# An antibody Fv against the helical face of a Tamlana STAS/SEC14 protein

The surface covered by the antibody was a mostly helical patch on a STAS/SEC14 domain-containing protein from Tamlana. Isoleucine, leucine and methionine side chains formed its hydrophobic centre, with charged and polar residues around the rim. All structures and binding outcomes described here were computed, not measured.

Target sequence: MNIHTQNRPEWKYHLNTEYIYIDFSGLNSDKDILNQIEMAVAMGLERPDKSVRALVHFKGARTNPGTTRQMAILGKMVQPKIKKSVLVGSSDFLSLLVKVYTSQTGSKIKFFTDMSVALEYLTSN

Starting Fv: VH: QVQLVQSGAEVKKPGASVKVSCKASGYNFTLYLPHWVRQAPGQGLEWVGWILPYTGDTFYAQKFRGRVTMTRDTSISTAYMELSRLRSDDTAVYYCARMKTFLFSRRPKDAPWGRGTLVTVSS VL: QAVLTQPPSVSGAPGQRVTISCTGSSSNTGSDNGIHWYQQLPGTAPKLLIYEDNKRASGVPDRFSGSKSGTSASLAITGLQAEDEADYYCQSYDYSENVAVFGGGTQLTVL

The predicted pose of the binder on its target:
């Protein structure tokens, strides 16, 4: 197998709590962004309802309204599996994308600018 | 084996509606977009729209908005396309297909198409 | 509205090479989306030939190849055979309008 996926989503642990890490950093093409969320959604759909904790890392990624709507179509599929989710970003533009995404999916994804703070929130309770 | 089996040919009068079915087998129907594509006699392929069976979300080509409705029944792995207020220029073969676009369709190396359903609209 | 433009016809003799072009009318349909090619033999449904610009579908001989540069894509057929006589369509997905787009089709005649 010669497939090279540098940013492939992966299951990780923080303080013995499992979460899926979804790294969009550096992605700026529609194809790569949509491929990434497709893989993450497929992984989440394999899990029990209300069991998935998700960390979305979006620093350094760029998107557009059309791609964001496609991401929302995919994100809506996985919402029944989500226990808790966070997004780590660095701009007001990203904050606007979260608003669009949550309105279309019903997601309760919470926005952070600091990875450590986001992880503490994601793995709390 | 991946298959898309479509309903049989239909003859309709102008102003009527038609509903074409597409039954999928050999893959997880709920995760892949069935697309509908039509081809008038002697003409090219024309995309009509898609449905995501898992959520029921649809997207239609601008030309067909207001006249087309796509639905599905996930319990029998079947997609439907209904076209209303038919006119003679809706005469075409209507295909369902799992096309290469986005959304899970990038992973398989295939893109199965149904055999098509001829819809004839004549007075 | 996005458009993919193909020549209406091309022809070639057995054993020759032919190319079929597919040109986007909008830069955002031709740059990142991947161009797919379908073969439609007379009286049959279309069949996937090339996907994502240059990847052959299962069972497609290596004499079929695809390429893309900018908003223009090309399907090449070498060692042309009588059974290659068909209509050929390019297709992309327009992310700005969220629609699939087909080219107008190219009729290949084998002389």
């Amino acid at each position: 197998m010669n497939i090279h996926t540098q940013n492939r989503p992966e299951w990780k642990y923080h303080l013995n709590t499992e979460y899926i890490y979804i790294d969009f950093s550096g992605l700026n093409s529609d194809k790569d962004i949509l491929n990434q969320i497709e893989m993450a959604v497929a992984m989440g759909l394999e899990r029990p309802d209300k069991s998935v904790r998700a960390l979305v890392h979006f620093k350094g990624a760029r998107t557009n309204p059309g791609t964001t709507r496609q991401m929302a179509i995919l994100g809506k599929m996985v919402q029944p599996k989500i226990k808790k989710s966070v997004l780590v970003g660095s701009s007001d533009f990203l904050s606007l994308l979260v608003k669009v995404y949550t309105s279309q999916t019903g997601s309760k994804i919470k926005f952070f600018t600091d990875m450590s703070v986001a992880l503490e929130y994601l793995t709390s309770n | 084996q991946v298959q898309l089996v479509q309903s049989g040919a239909e003859v309709k009068k102008p102003g009527a509606s038609v509903k074409v079915s597409c039954k999928a087998s050999g893959y997880n129907f709920t995760l892949y977009l069935p697309h509908w594509v039509r081809q008038a006699p002697g003409q090219g392929l024309e995309w009509v729209g898609w449905i995501l069976p898992y959520t029921g979300d649809t997207f239609y080509a601008q030309k067909f908005r207001g006249r087309v409705t796509m639905t599905r029944d996930t319990s029998i792995s079947t997609a439907y396309m209904e076209l209303s207020r038919l006119r003679s220029d809706d005469t075409a073969v209507y295909y369902c297909a799992r096309m290469k676009t986005f959304l899970f369709s990038r992973r398989p190396k295939d893109a199965p198409w149904g055999r098509g359903t001829l819809v004839t609209v004549s007075s | 509205q996005a458009v993919l433009t193909q020549p209406p016809s091309v022809s070639g003799a057995p054993g020759q090479r032919v190319t079929i072009s597919c040109t986007g009318s909008s830069s955002n349909t031709g740059s990142d989306n991947g161009i797919h090619w379908y073969q439609q033999l007379p009286g049959t449904a279309p069949k996937l030939l090339i996907y994502e610009d240059n990847k052959r579908a299962s069972g497609v001989p290596d004499r079929f190849s695809g390429s893309k540069s900018g908003t223009s894509a090309s399907l090449a057929i070498t060692g042309l055979q009588a059974e290659d006589e068909a209509d050929y369509y390019c297709q992309s997905y327009d992310y700005s309008e969220n629609v699939a787009v087909f080219g107008g089709g190219t009729q290949l005649t084998v002389l």

Binder residues carry HC or LC for the heavy or light chain, and residues without a prefix belong to the target. Numbering runs sequentially along each chain and follows no antibody scheme.

In the starting model, CDR-H2 placed HC W50 against I73 and gathered HC L52, HC Y54 and HC T55 around M77, while HC D57 formed a salt bridge with K76. In CDR-H3, HC L103 and HC F104 hydrogen-bonded to E38 through their backbone and covered L74, with HC F104 also lying against E38, A42 and M77. In CDR-L3, LC Y95 rested on D30 and L34, and LC N98 hydrogen-bonded to Q70.

## The M77 patch and the rim around K31

The first variant was HC Y54F/HC F102W/LC A100V. HC Y54 had rested on M77, HC F102 had grazed E38, and LC A100 had made no lasting contact. It came out behind the starting design in the prediction. No reliable pose emerged, so the contacts could not say which mutation was responsible.

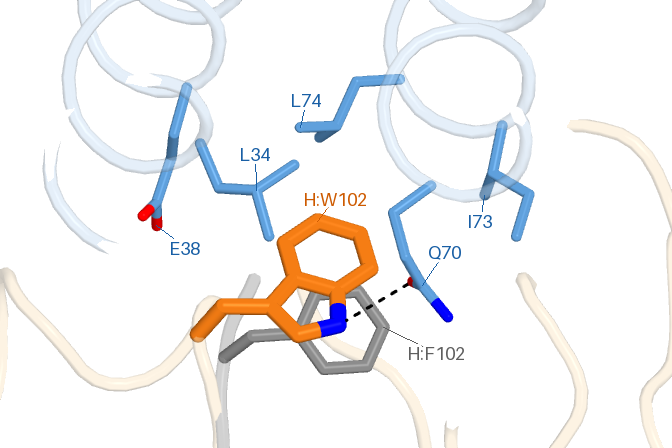
HC F102W near target L34, E38, Q70, I73 and L74, with the old side chain gray, the new one orange and the target residues blue. Each close-up shows one of several predicted models, with close polar atoms joined by dashes; some don't hold up in repeat predictions, and the text doesn't count them.

HC L31V/HC Y32D/LC D53S altered the periphery, where HC L31 had brushed L45 and M77 and the other two had no regular partner. The prediction put this variant behind the start and left its placement uncertain. With so little direct contact at stake, a change in loop support was one possible cause.

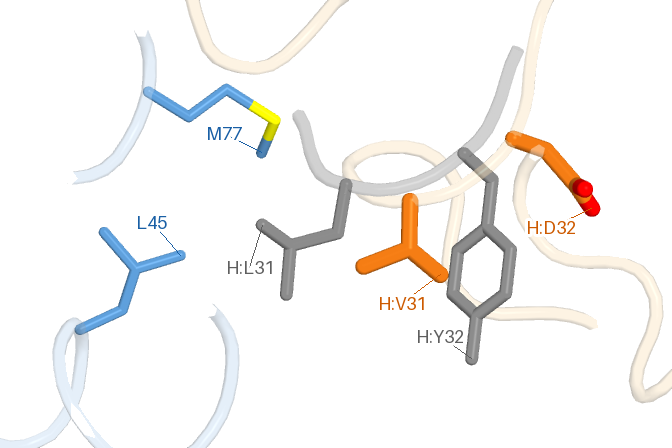
HC L31V/HC Y32D beside target L45 and M77.

In HC L52Q/HC T55N/LC D32E, amides replaced two residues that had lain against M77, and an acid that had skimmed S29, D30 and K31 grew longer. It came out far behind the start, with no dependable pose. The amides may have been too polar for the methionine surface.

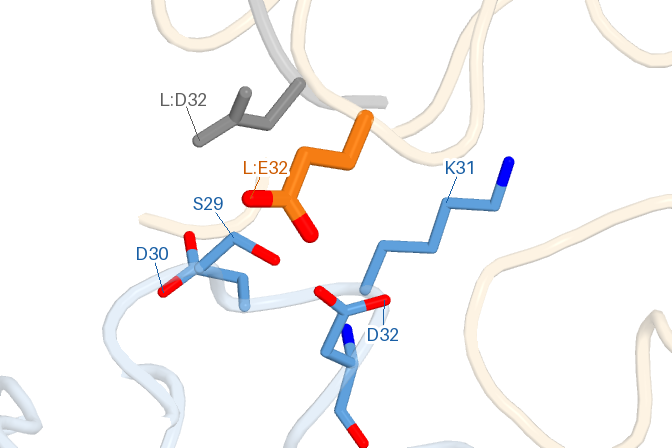
LC D32E, overlaid on the parent's pose, with target S29, D30, K31 and D32.

HC F102W/LC G34D/LC N98D enlarged the ring that had grazed E38 and introduced two acids, one at a glycine without steady contact and one at the asparagine bonded to Q70. This variant came out ahead in the prediction and became the parent, the design on which further mutations were made.

HC W102 lay across Q70, I73 and L74. LC D34 formed a salt bridge with K31, LC D98 formed one with R69 while keeping the Q70 hydrogen bond, and LC D32 settled against S29. Broader hydrophobic cover and complementary charges plausibly helped, although their shares could not be separated.

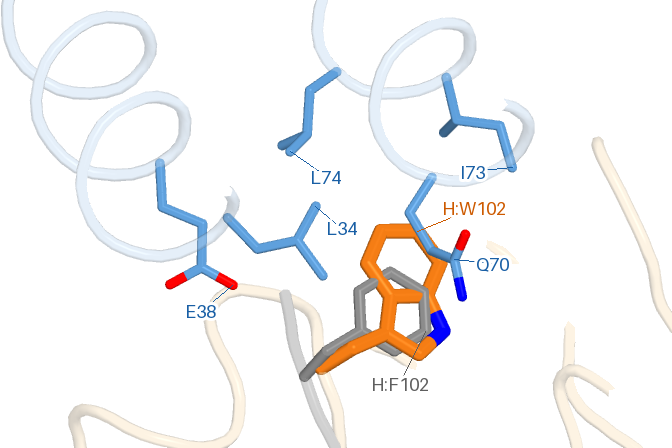
HC F102W among target L34, E38, Q70, I73 and L74.

## CDR-H3 and the hydrophobic centre

HC W102N/HC R106K/LC Y95E replaced the tryptophan over Q70, I73 and L74, an arginine hydrogen-bonded to N35, and the tyrosine on D30 and L34. It fell far behind the parent in the prediction and could not be placed with confidence. Stripping aromatic surface from both chains while bringing an acid near D30 was a plausible cause.

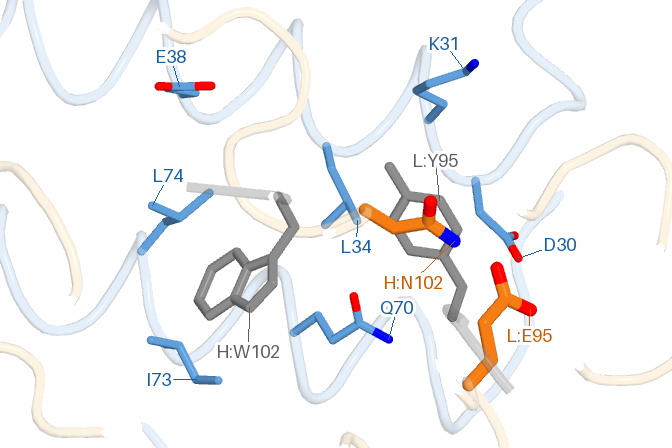
LC Y95E/HC W102N with target D30, K31, L34, E38, Q70, I73 and L74.

Before HC W50F/HC Y54N/HC R107Y, HC W50 had covered I73, HC Y54 had covered M77, and HC R107 had only just reached E38 and A42. The variant came out far behind. Its pose was unresolved, but shrinking both CDR-H2 aromatics may have left the hydrophobic patch poorly covered.

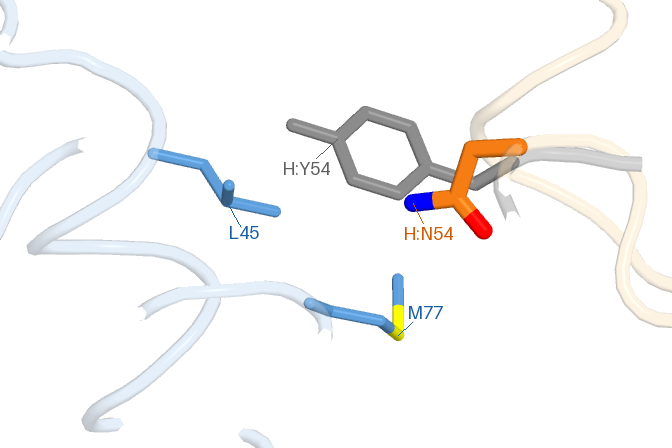
HC Y54N, overlaid on the parent's pose, near target L45 and M77.

HC W102G/HC R107K/LC D34L removed the side chain on Q70, I73 and L74, exchanged the arginine near E38 and A42, and replaced the acid paired with K31. In the prediction it came out about level with the parent, which was retained.

HC G102 merely brushed E38, but HC L103 gained contact with Q70 and I73, and HC F104 with L74. LC L34 still leaned on K31, without a salt bridge, while HC L52 lost M77 and HC T55 lost a contact with K76. The neighbouring CDR-H3 residues apparently filled in for the tryptophan, suggesting that covering this surface mattered more than which residue did so.

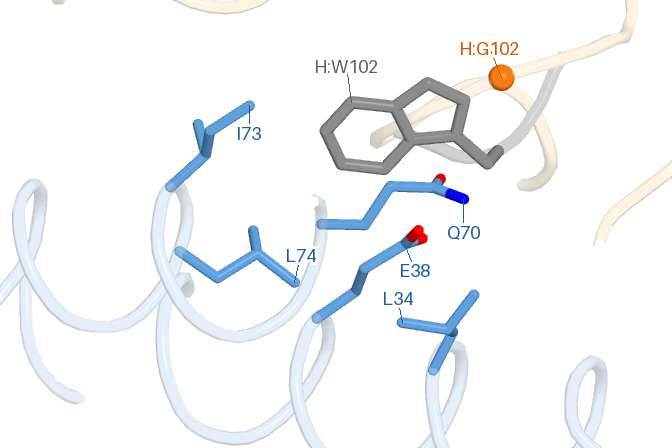
HC W102G facing target L34, E38, Q70, I73 and L74.

HC L103D/HC R107Y/LC D98Q changed the leucine on L74, the arginine at the edge of E38 and A42, and the acid engaging R69 and Q70. The prediction left it far behind, without a credible pose. A carboxylate beside hydrophobic L74 and acidic E38 was probably costly, and glutamine could not preserve the R69 salt bridge.

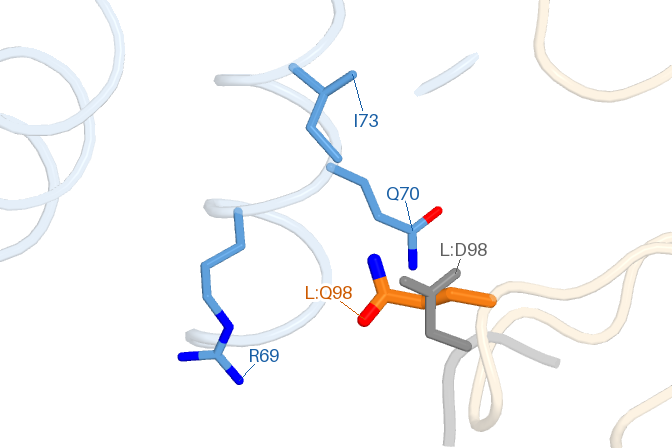
LC D98Q next to target R69, Q70 and I73.

HC W102F/LC D34G/LC A57P returned the tryptophan on Q70, I73 and L74 and the acid on K31 to their starting identities, and put proline at a CDR-L2 site with no stable contact. It came out far behind the parent, and no pose was trustworthy. Because HC W102 and LC D34 had already been replaced together without a clear penalty, their loss alone seemed an incomplete explanation. The particular replacements or the proline may have mattered.

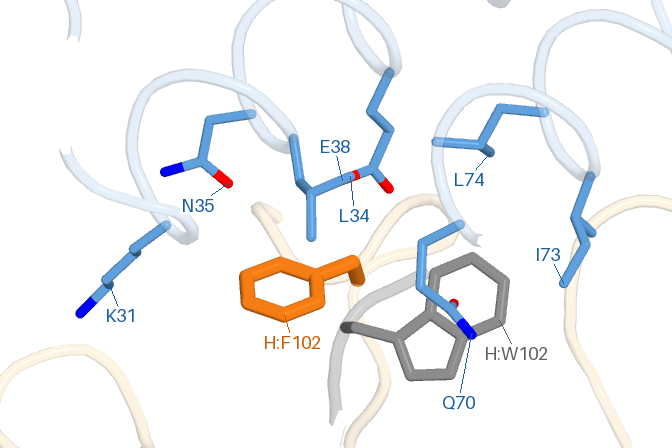
HC W102F with target K31, L34, N35, E38, Q70, I73 and L74.

## CDR-L3 and the surface from D30 to R69

HC Y54F/LC D34W/LC Y95M altered the ring on M77, the partner of K31 and the tyrosine over D30 and L34. This combination landed far behind in the prediction, with no settled arrangement. A bulky tryptophan might have crowded K31 just as flexible methionine replaced a flat ring nearby.

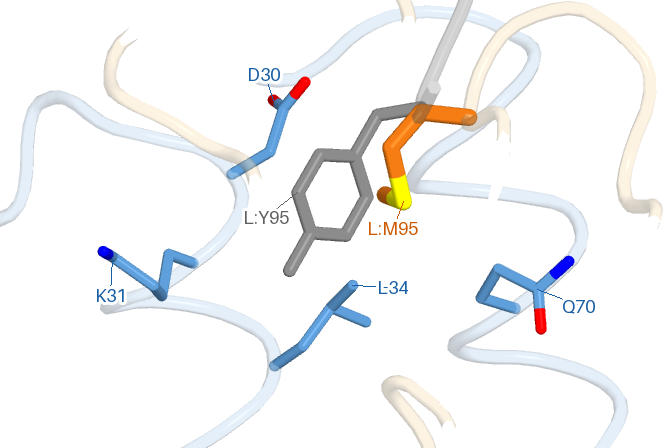
LC Y95M beside target D30, K31, L34 and Q70.

In the parent, HC F59 had leaned on R69, LC Y95 on D30 and L34, and LC D98 had linked R69 and Q70. HC F59R/LC Y95H/LC D98E changed all three and came out behind.

LC H95 kept D30 and L34 and added a hydrogen bond to Q70 involving the backbone. LC E98 kept the R69 salt bridge but touched Q70 without hydrogen-bonding to it. HC R59 scarcely reached R69, perhaps through charge repulsion, and HC W50 lost I73. These losses seemingly outweighed the new bond.

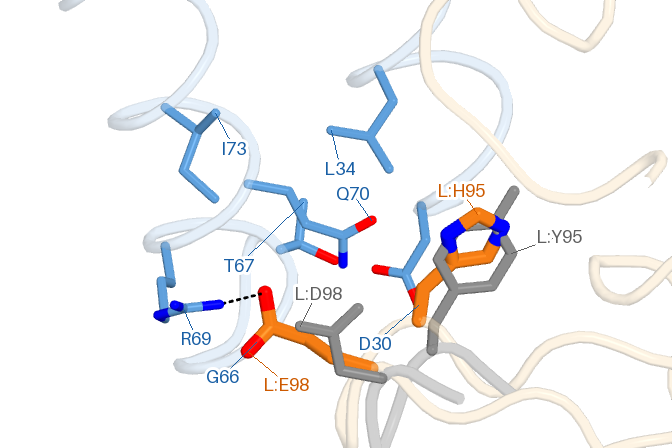
LC Y95H/LC D98E with target D30, L34, G66, T67, R69, Q70 and I73.

HC Y54H/HC F104Y/LC Y95R changed two rings that had met M77, the second also lying on E38, along with the tyrosine on D30 and L34. The variant trailed far behind in the prediction and had no clear pose. Added polarity around M77 and a charge against L34 could each have contributed.

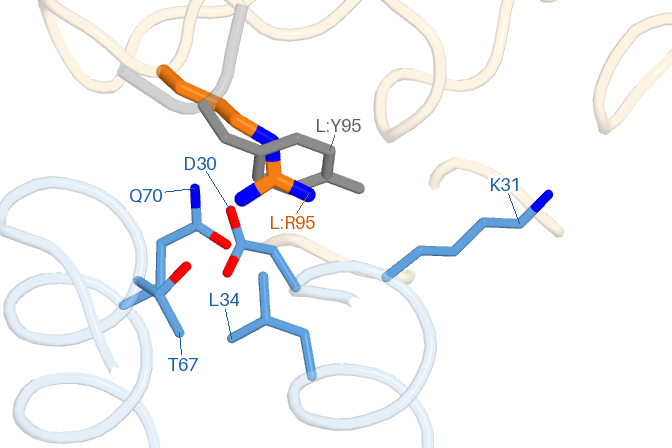
LC Y95R near target D30, K31, L34, T67 and Q70.

HC W50L/HC W102L/LC D98R swapped both tryptophans on I73 for leucine and reversed the charge paired with R69. It came out far behind, its position on the target undetermined. Repulsion from R69 and thinner cover over I73 were reasonable suspects.

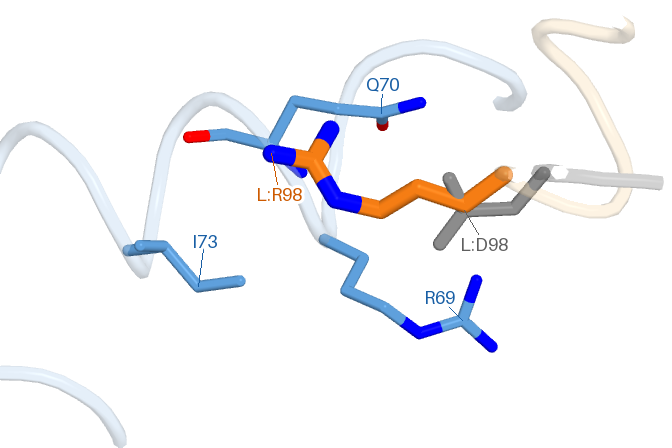
LC D98R, overlaid on the parent's pose, with target R69, Q70 and I73.

HC F104Y/LC D34S/LC Y95D added a hydroxyl to the ring on E38 and M77, removed the acid at K31, and replaced the tyrosine on D30 and L34. The prediction placed it far behind and offered no firm pose. Aspartate would be expected to repel D30 and cover L34 poorly, though the other mutations may have shared the cost.

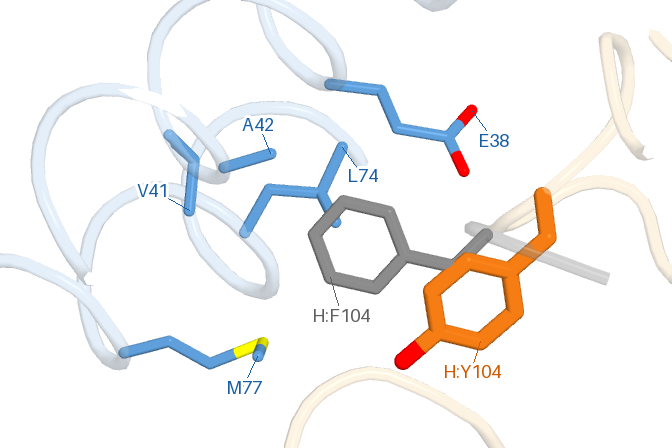
HC F104Y among target E38, V41, A42, L74 and M77.

HC R106Y/LC D32Q/LC Y95M replaced the arginine bonded to N35, the aspartate against S29 and, again, the tyrosine on D30 and L34. This variant also came out far behind, without a convincing pose. All three mutations faced one stretch of the target and may together have spoiled the fit there.

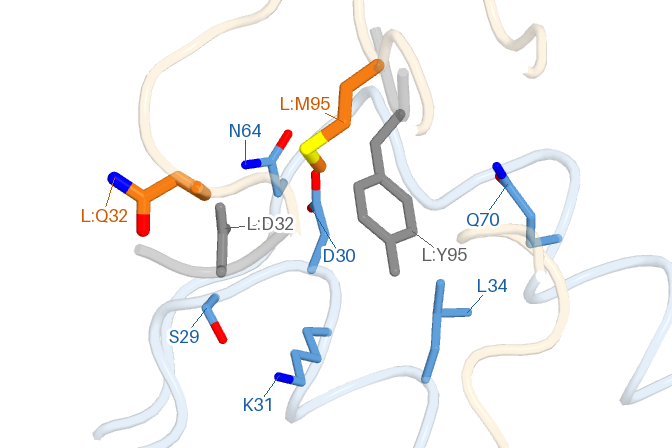
LC Y95M/LC D32Q, overlaid on the parent's pose, with target S29, D30, K31, L34, N64 and Q70.

## CDR-H2 at I73 and M77

HC L52V/HC Y54F/LC D34G trimmed two side chains on M77 and removed the one paired with K31. It came out far behind in the prediction, and its pose remained uncertain. Unlike the leucine tolerated earlier, glycine left nothing to rest against K31 and may have loosened CDR-L1, but the CDR-H2 mutations could also have contributed.

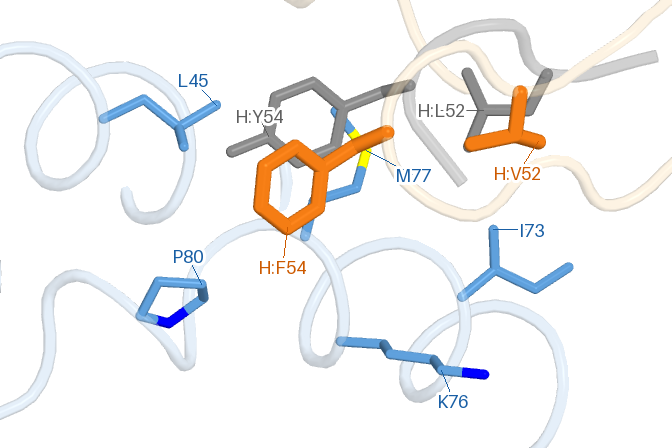
HC Y54F/HC L52V near target L45, I73, K76, M77 and P80.

HC P34V/HC L52V/HC Y54F trimmed the same two side chains on M77 and replaced a CDR-H1 proline that had no steady contact. It came out far ahead in the prediction and became the parent.

HC V52 now met I73, HC F54 stayed on M77, and HC V34 still had no regular target partner. HC L103 took over contact with M77 from HC F104, and LC D98 reached G66. These modest shifts did not readily explain so large a gain. Since the preceding variant shared both CDR-H2 mutations, the gap between the two arose from keeping LC D34, adding HC P34V, or both. Replacing the proline may have let the heavy-chain loops sit more favourably.

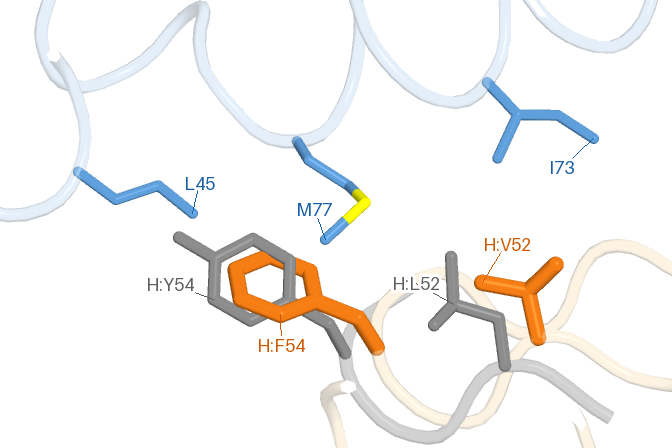
HC L52V/HC Y54F beside target L45, I73 and M77.

## The whole interface

That variant was the best overall, carrying HC P34V/HC L52V/HC Y54F/HC F102W/LC G34D/LC N98D. It came out far ahead of the start in the prediction, with a moderately confident modelled interface.

Final Fv: VH: QVQLVQSGAEVKKPGASVKVSCKASGYNFTLYLVHWVRQAPGQGLEWVGWIVPFTGDTFYAQKFRGRVTMTRDTSISTAYMELSRLRSDDTAVYYCARMKTWLFSRRPKDAPWGRGTLVTVSS VL: QAVLTQPPSVSGAPGQRVTISCTGSSSNTGSDNDIHWYQQLPGTAPKLLIYEDNKRASGVPDRFSGSKSGTSASLAITGLQAEDEADYYCQSYDYSEDVAVFGGGTQLTVL

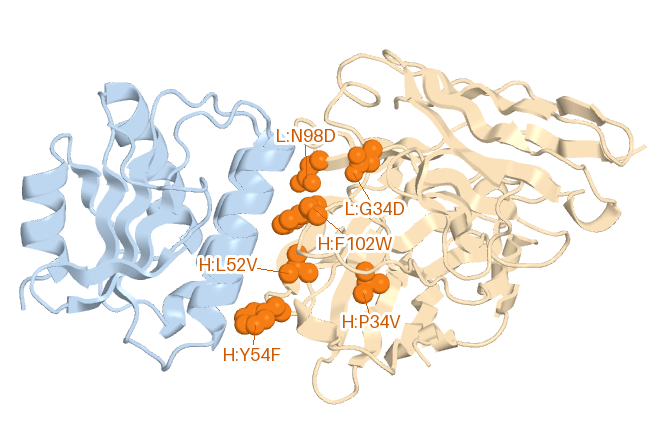
The final complex, with the target pale blue, the binder pale orange and the side chains that differ from the start as orange spheres.

The predictions favoured hydrophobic cover over I73, L74 and M77, supplied by aromatic HC W50, HC F54 and HC W102 and aliphatic HC V52 and HC L103. HC W102 was dispensable in one variant where its neighbours filled in. At E38, the best model used backbone hydrogen bonds from HC L103 and HC F104, the ring of HC F104, and a salt bridge from HC R106, which also bonded to N35. HC V34 may have supported these loops indirectly.

Around the rim, the favoured design set short acids opposite basic residues: HC D57 at K76, LC D34 at K31 and LC D98 at R69, which HC F59 also flanked. Hydrogen bonds joined LC D32 to S29, LC D98 to Q70, and the LC S96 backbone to that of G66. A ring appeared preferable at LC Y95, over D30 and L34. Every variant replacing it came out behind, and only the one with histidine kept a reliable pose.

The predictions argued against polar or charged replacements for the residues covering L74 and M77, shrinking HC W50, acids facing D30, positive charges facing R69, and returning LC D34 to glycine. Because every mutation was tested alongside others, each of these preferences remained an inference from combinations.